Fitting a nanobody to an acidic, partly hydrophobic helical surface

A surface that mixes carboxylates with hydrophobic side chains poses two problems at once. A binder must cover the nonpolar groups closely, yet it must also leave the neighboring charges with either water or a polar partner. The target here, an ATP cone domain-containing protein from Eubacteriales, presented such a surface, and the binder was a nanobody of 123 residues. All structures and binding effects described are model predictions, not experimental findings.

Target sequence: MEKIIKRDGSIERFSKAKIEDAVYKSTINSENGIDKKLGKEIAKKVEEIFKSKQKVLTVEEIQDLVEVLLMESDRKDVAKHYIEKKELV

Starting nanobody sequence: QVQLVESGGGLVQAGGSLRLSCAASESISSFKVMGWFRQAPGPEREFVATILISLDITYYRNSVKGRFTISRDNAKNTVYLQMNNMKPEDTAVYYCAAARSFRGFLPERYDYWGQGTQVTVSS

The two are predicted to dock like this:
């Protein structure tokens, strides 16, 4: 079972649903519109990559991975909003 | 003081290859991200390629995908850009850049820069 390290050092389970929700929220105010499917696609790819690494990832590493995948998805507008929220955390 | 020093630039015929190196003055593992930018005549540096150091994940500008490869050698504190099938539009000064946080691909999001190396592709 995959686990991640939060900013405060505590450990929690990896959750595709949290990634889906974060990406969905970033689509809401984005130039090219709301997209509920994008979050599912990104979360699936994150899970695949996470499973291929043989280490526990931090929340920051997961966020960085989501950002790269959003840039690859042609939704650079969503990536911009995702970065802005990441910086507020 | 972090120093990044590029090397390997030069003149190449269209279709040819060059490999750029970027040597860092400290362990590249101290950075979250390293990458390459380029500047043709004009005011803006454009993103070329990046590598997220701890994740070993790469991302490329669309126009260079399949032709350029970014890689690293931690033991040498060096990041490389292998440039194959080069085109005249690849002509630019190439800059190595690094940051301790990853905030996208805009030049202003990178904290450390090399002085640049000229790459010229003749047709």
């Amino acid at each position: 079972m995959e686990k991640i390290i939060k900013r405060d050092g505590s450990i929690e389970r990896f959750s595709k649903a949290k990634i889906e929700d974060a990406v969905y929220k970033s689509t809401i105010n984005s130039e090219n519109g709301i997209d509920k499917k994008l979050g599912k696609e990104i979360a699936k790819k994150v899970e695949e990559i996470f499973k291929s690494k043989q280490k526990v990832l931090t929340v920051e590493e997961i966020q960085d991975l989501v950002e790269v995948l959003l840039m690859e998805s042609d939704r650079k507008d969503v990536a911009k909003h995702y970065i802005e929220k990441k910086e507020l955390v | 003081q972090v120093q990044l020093v590029e090397s390997g630039g030069g003149l190449v015929q269209a279709g040819g290859s060059l490999r750029l190196s970027c040597a860092a003055s400290e362990s590249i593992s101290s950075f979250k991200v390293m990458g390459w930018f380029r500047q043709a005549p004009g005011p803006e540096r454009e993103f070329v390629a990046t590598i997220l150091i701890s994740l070993d994940i790469t991302y490329y500008r669309n126009s260079v995908k399949g032709r350029f490869t970014i890689s690293r050698d931690n033991a040498k504190n060096t990041v490389y850009l292998q440039m194959n099938n080069m085109k005249p539009e690849d002509t630019a000064v190439y800059y190595c850049a690094a940051a301790r946080s990853f905030r996208g691909f805009l030049p202003e999001r990178y904290d450390y820069w090399g002085q640049g190396t000229q790459v010229t592709v003749s047709s």

Residues are numbered sequentially along each chain, without an antibody numbering scheme. In the starting model, binder Lys32 in CDR1 formed salt bridges with target Glu60 and Asp64. CDR2 laid Leu52 against target Asp64 and Val68, with Ser54, Leu55 and Tyr59 also making contact. CDR3 contributed Phe102, Arg103, Gly104, Phe105 and Arg109. Each candidate was made from, and compared with, the best design so far, called the incumbent.

In the L55H and R109Q variant, predicted recognition of the target was poorer than in the starting design. Binder Leu55 had rested against target Leu57 and Glu61 and made a backbone hydrogen bond to Lys53, while binder Arg109 had paired with target Glu87. The nanobody now adopted a different pose, with His55 against target Val68 and Met71 and the neutral Gln109 lacking a steady partner. Either mutation could have contributed to the loss.

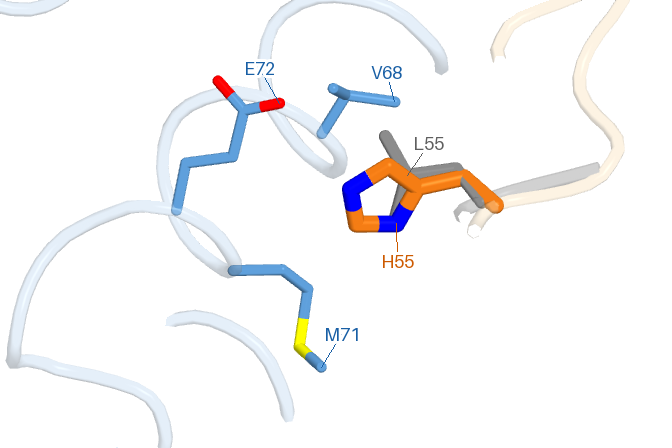
L55H near target Val68, Met71 and Glu72, with the old binder laid onto the new pose; in close-ups the old side chain is gray, the new one orange and target residues blue. In every panel, a dashed line is a polar contact in that particular model; the text counts only contacts that most of the models share.

When L55V was modeled, the complex was greatly destabilized, and the nanobody could not be placed with confidence. Valine is hydrophobic but shorter than leucine, so it may have failed to reach target Leu57 and Glu61.

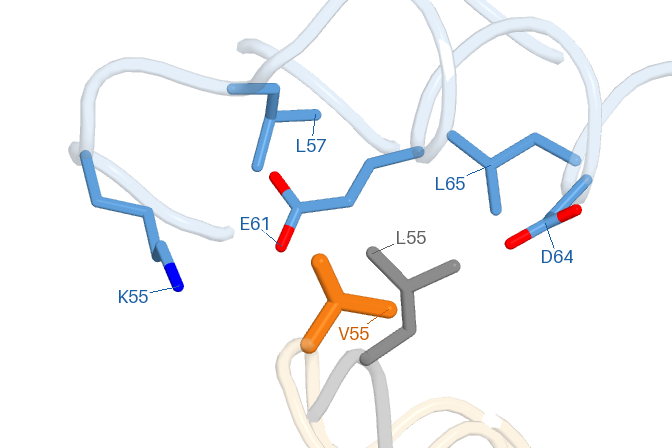
L55V with target Lys55, Leu57, Glu61, Asp64 and Leu65.

The variant carrying L55I and Y59D was predicted to bind much worse, and it yielded no reliable pose. Isoleucine moved the branch of binder residue 55 closer to the backbone. Aspartate replaced a ring that had lain against target Met71 and Glu72, plausibly bringing like charges together. The two effects could not be separated.

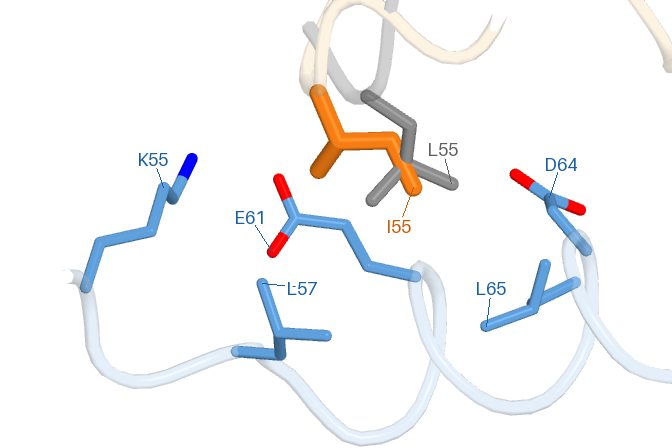
L55I with target Leu57, Glu61, Asp64 and Leu65.

Consider Y59F. Relative to the incumbent, predicted affinity was lowered, and the binding geometry became uncertain. Binder Tyr59 had made a hydrogen bond to the backbone of target Met71. Phenylalanine kept the ring but lacked the hydroxyl, which suggested that the polar tip helped at this position.

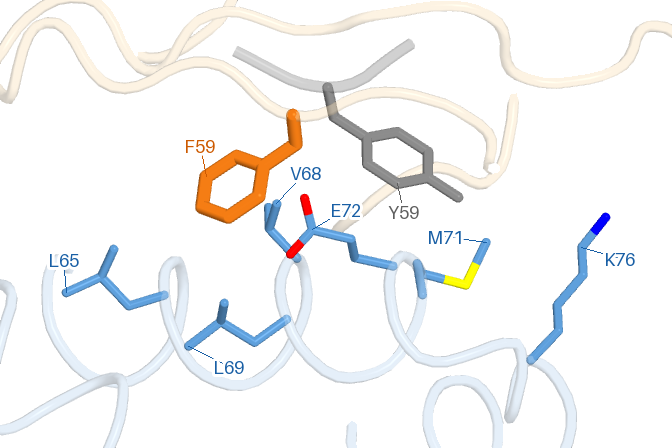
Y59F with target Val68, Met71, Glu72 and Lys76.

For L55H alone, the prediction was much weaker binding, with no dependable pose. A flat, polar imidazole was presumably a poor substitute for leucine beside target Leu57. The loss exceeded that seen when R109Q accompanied it, perhaps because that pair had found another way to dock.

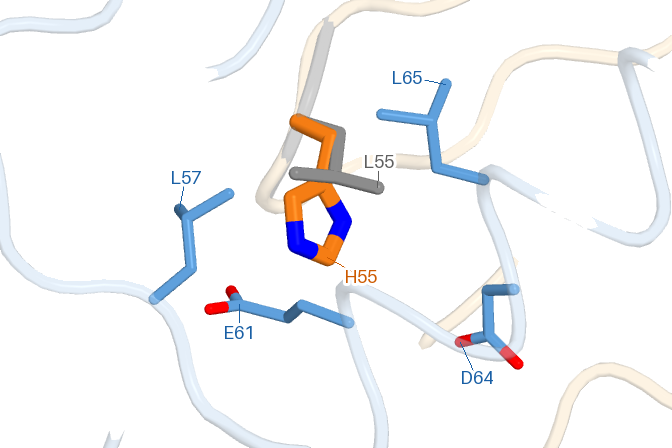
L55H laid onto the earlier design's pose, with target Leu57, Glu61, Asp64 and Leu65.

In the K32R, S101E and F102L variant, predicted recognition improved, and this candidate became the incumbent. Binder Arg32 kept the salt bridge to target Asp64 but now simply lay against Glu60, and it approached the like charge of Lys86. Binder Leu102 preserved the contacts with target Asp64 and Glu67 and the backbone hydrogen bond to Lys86, while giving up Val68. Binder residue 101 had no steady contact before or after, but Ile57 gained one with target Leu65. A slightly different seating of the loops may have helped, although no single mutation could be credited.

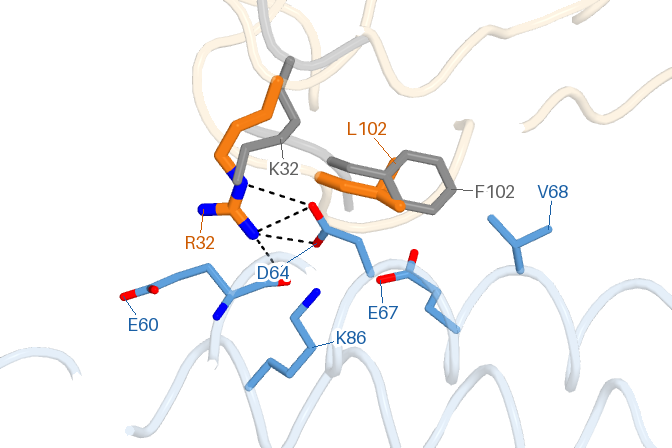
F102L and K32R with target Glu60, Asp64, Glu67, Val68 and Lys86.

When Y59F and G104R were modeled together, the complex was strongly destabilized and lost its defined pose. In this incumbent, binder Tyr59 still covered target Met71 and Glu72, though without its earlier hydrogen bond, and the backbone of Gly104 was hydrogen-bonded to target Glu67. Arginine might seem a natural partner for that glutamate, but glycine permits close approaches and backbone angles that larger residues cannot match. Y59F had already been unfavorable alone, so arginine's share was uncertain.

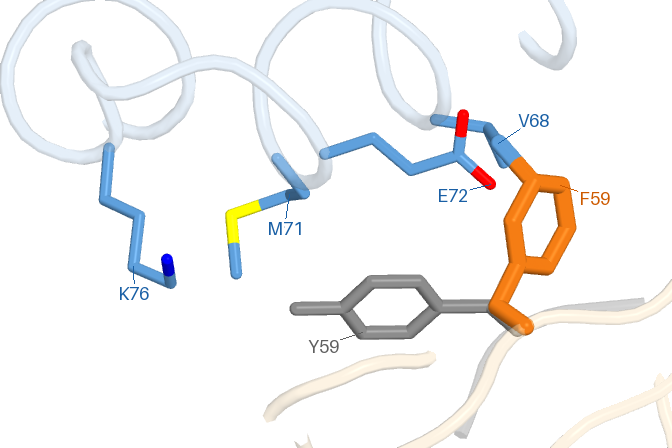
Y59F with target Val68, Met71, Glu72 and Lys76.

The variant combining L55M, T58V and Y59P was expected to bind far worse, and no trustworthy complex emerged. Methionine put a flexible, unbranched chain where binder Leu55 had met target Leu57. Binder Thr58 had only grazed target Val68 and Glu72. Proline removed both the ring and the backbone NH of residue 59, and may have distorted the strand leaving CDR2.

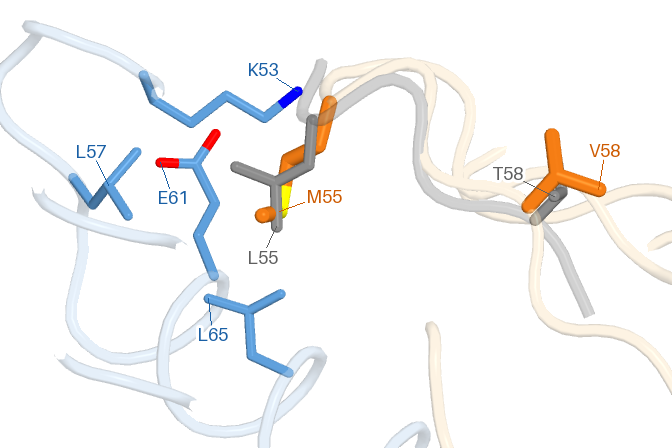
L55M and T58V with target Lys53, Leu57, Glu61 and Leu65.

Consider L55N, G104E and R109D together. Computed affinity fell sharply, and the nanobody had no settled position. Asparagine made a hydrophobic contact polar, while the other mutations put carboxylates where the binder had engaged target Glu67 and Glu87. Charge repulsion was a reasonable, though unisolated, explanation.

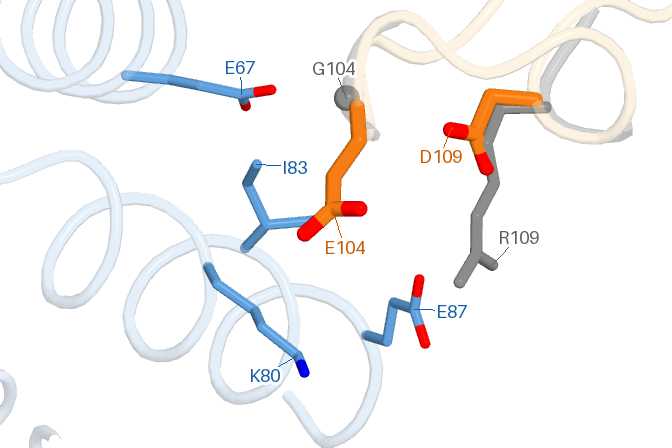
G104E and R109D laid onto the earlier design's pose, with target Glu67, Lys80, Ile83 and Glu87.

For T58Y with G104Y, the forecast was much poorer binding, again without a credible pose. Bulky rings replaced the peripheral binder Thr58 and the glycine that bonded to target Glu67. Positive, negative and aromatic replacements of Gly104 had now all appeared in unfavorable candidates. This was consistent with a lack of room, although each had come with other mutations.

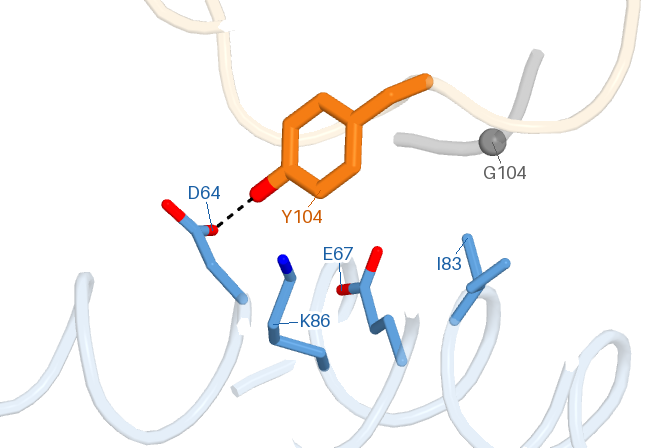
G104Y with target Asp64, Glu67, Ile83 and Lys86.

In the L106E variant, predicted recognition was better than in the incumbent, and the mutation was carried forward. Neither leucine nor glutamate at this CDR3 position touched the target steadily, so the contacts did not explain the gain. An effect on the loop's conformation or solvation was possible.

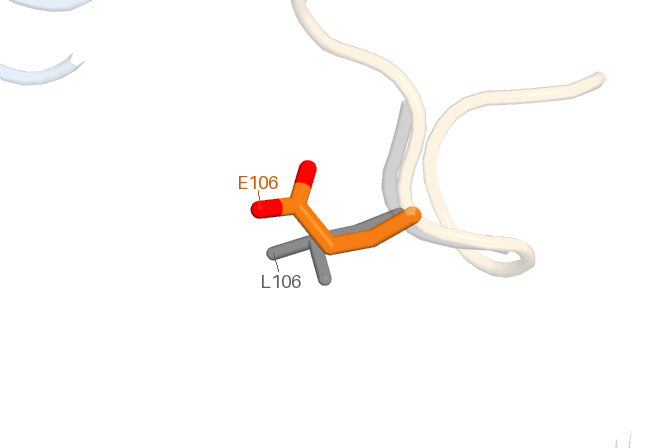
L106E, with no target residue close enough to be drawn.

When S54W was modeled, the complex was destabilized. Binder Ser54 in CDR2 had made a hydrogen bond to target Glu61, whereas tryptophan merely leaned on that residue, and binder Ile57 lost its contact with target Leu65. The large ring apparently deprived a carboxylate of its partner and nudged the neighboring loop residues away.

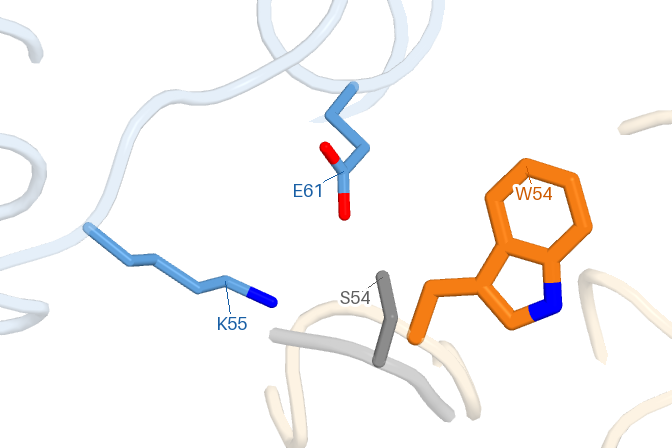
S54W with target Lys55 and Glu61.

The variant with I57V and Y110F was predicted to bind better, and it replaced the incumbent. Binder Val57 kept the contact with target Leu65 using a smaller side chain, while residue 110 in CDR3 made no steady contact in either form. Binder Tyr59 and Phe105 both gained contact with target Val68. Trimming residue 57 may have let these rings settle closer, but Y110F could also have acted indirectly.

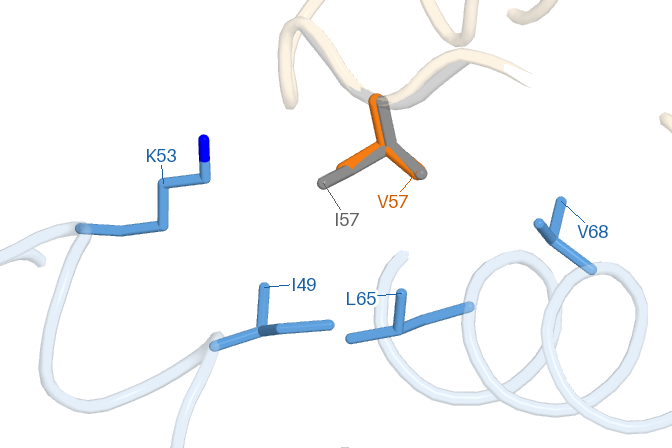
I57V with target Ile49, Lys53, Leu65 and Val68.

Consider F105A. Relative to the new incumbent, predicted affinity was greatly lowered. The phenyl ring in the binder's CDR3 had covered target Val68 and Met71, and alanine reached neither. Because this mutation stood alone, it gave good grounds to infer that burying this hydrophobic patch was central to the interface.

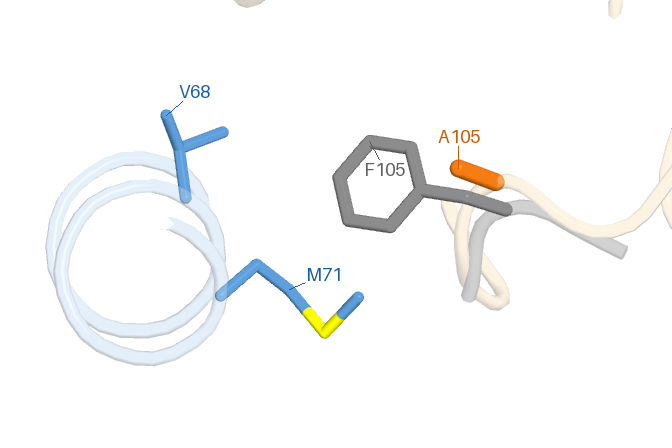
F105A with target Val68 and Met71.

For L55Y with T58D, the expectation was far weaker binding, and the pose could not be resolved. Tyrosine may have been too large for the space binder Leu55 occupied beside target Leu57 and Glu61. Aspartate at binder position 58 also added negative charge near target Glu72.

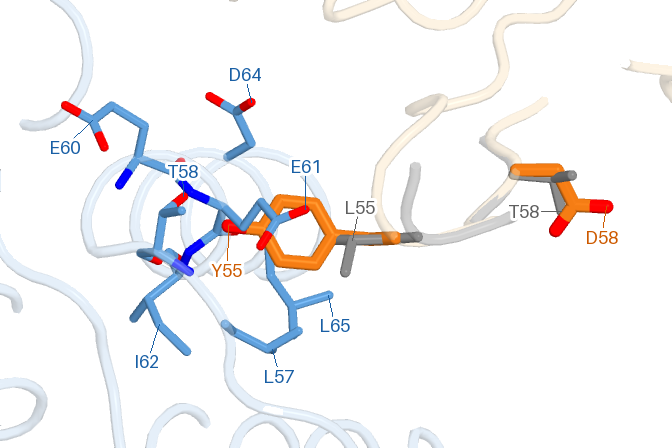
L55Y and T58D laid onto the earlier design's pose, with target Leu57, Glu60, Glu61, Asp64 and Leu65.

In the Y59L and L102Y variant, predicted recognition was much poorer. Binder Tyr59 had spanned target Val68, Met71 and Glu72, but leucine retained only Met71. Binder Tyr102 kept the contacts of Leu102 and added target Val68, while Phe105 lost its hold on that residue. The new ring may have competed with Phe105, so an added contact was not necessarily a net gain.

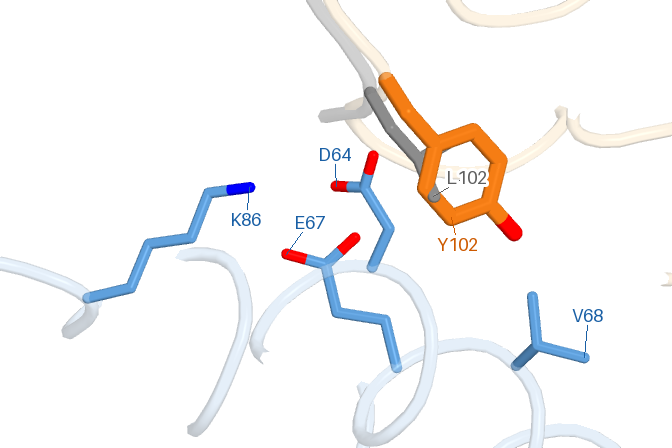
L102Y with target Asp64, Glu67, Val68 and Lys86.

When Y59I and L102I were modeled, the complex was markedly destabilized. Binder Ile59 touched target Val68 and Glu72 but missed Met71. Binder Ile102 kept target Asp64 and the backbone bond to Lys86 but lost Glu67. Elsewhere, binder Leu55 gained target Leu65 and Arg32 left target Glu60. Like leucine, isoleucine seemed unable to span the surface that Tyr59 had covered, though the mutation at 102 may have shared the blame.

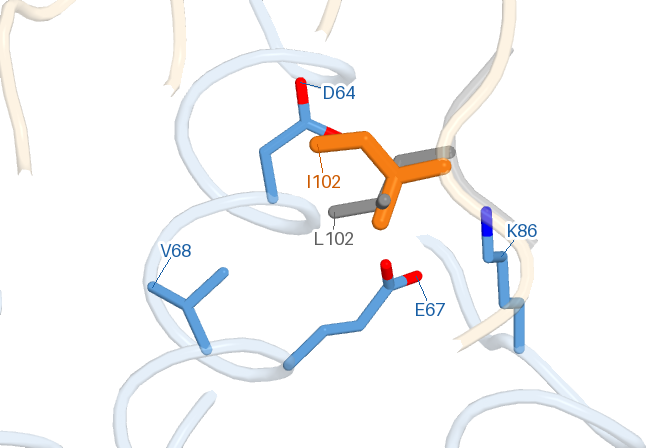
L102I with target Asp64, Glu67, Val68 and Lys86.

The L55R variant was predicted to bind far worse, with no convincing pose. Although target Glu61 offered an opposite charge, the long, charged side chain probably suited neither hydrophobic Leu57 nor nearby Lys53. Together with the valine and histidine results, this suggested that the site selected for leucine's shape as well as its hydrophobicity.

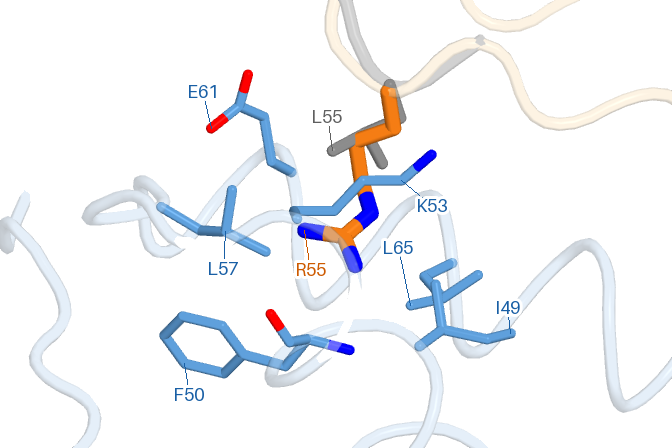
L55R laid onto the earlier design's pose, with target Ile49, Lys53, Leu57, Glu61 and Leu65.

The best design overall carried K32R, I57V, S101E, F102L, L106E and Y110F. It was predicted to bind far better than the starting nanobody, although its modeled interface was only moderately confident.

Final nanobody sequence: QVQLVESGGGLVQAGGSLRLSCAASESISSFRVMGWFRQAPGPEREFVATILISLDVTYYRNSVKGRFTISRDNAKNTVYLQMNNMKPEDTAVYYCAAARELRGFEPERFDYWGQGTQVTVSS

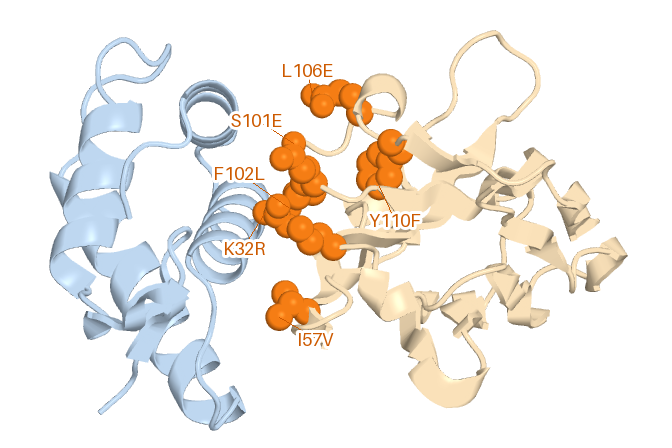
The whole final complex, with the target pale blue, the binder pale orange and side chains that differ from the start shown as orange spheres.

The predictions favored a binder that covered the target's hydrophobic residues with closely fitted side chains. Binder Phe105 and Tyr59 supplied aromatic rings over target Val68 and Met71, with Leu52 also against Val68 and the small Val57 against Leu65. Binder position 55 called for leucine beside target Leu57 and Glu61, since every candidate that replaced it fared worse. Among the carboxylates, the favored design offered a small hydrogen-bond donor, Ser54, to target Glu61 and a positive charge, Arg32, to Asp64, while Leu102 lay along Asp64 and Glu67 with its backbone bonded to Lys86.

The predictions argued against shrinking binder Phe105, replacing Tyr59 even with phenylalanine, or putting a bulky ring at position 54. Less firmly, because these mutations came in combinations, they discouraged any side chain at position 104 and new carboxylates facing the target's glutamates. The favorable candidates instead kept the central contacts, making conservative changes at the interface and other changes at positions that did not steadily touch the target.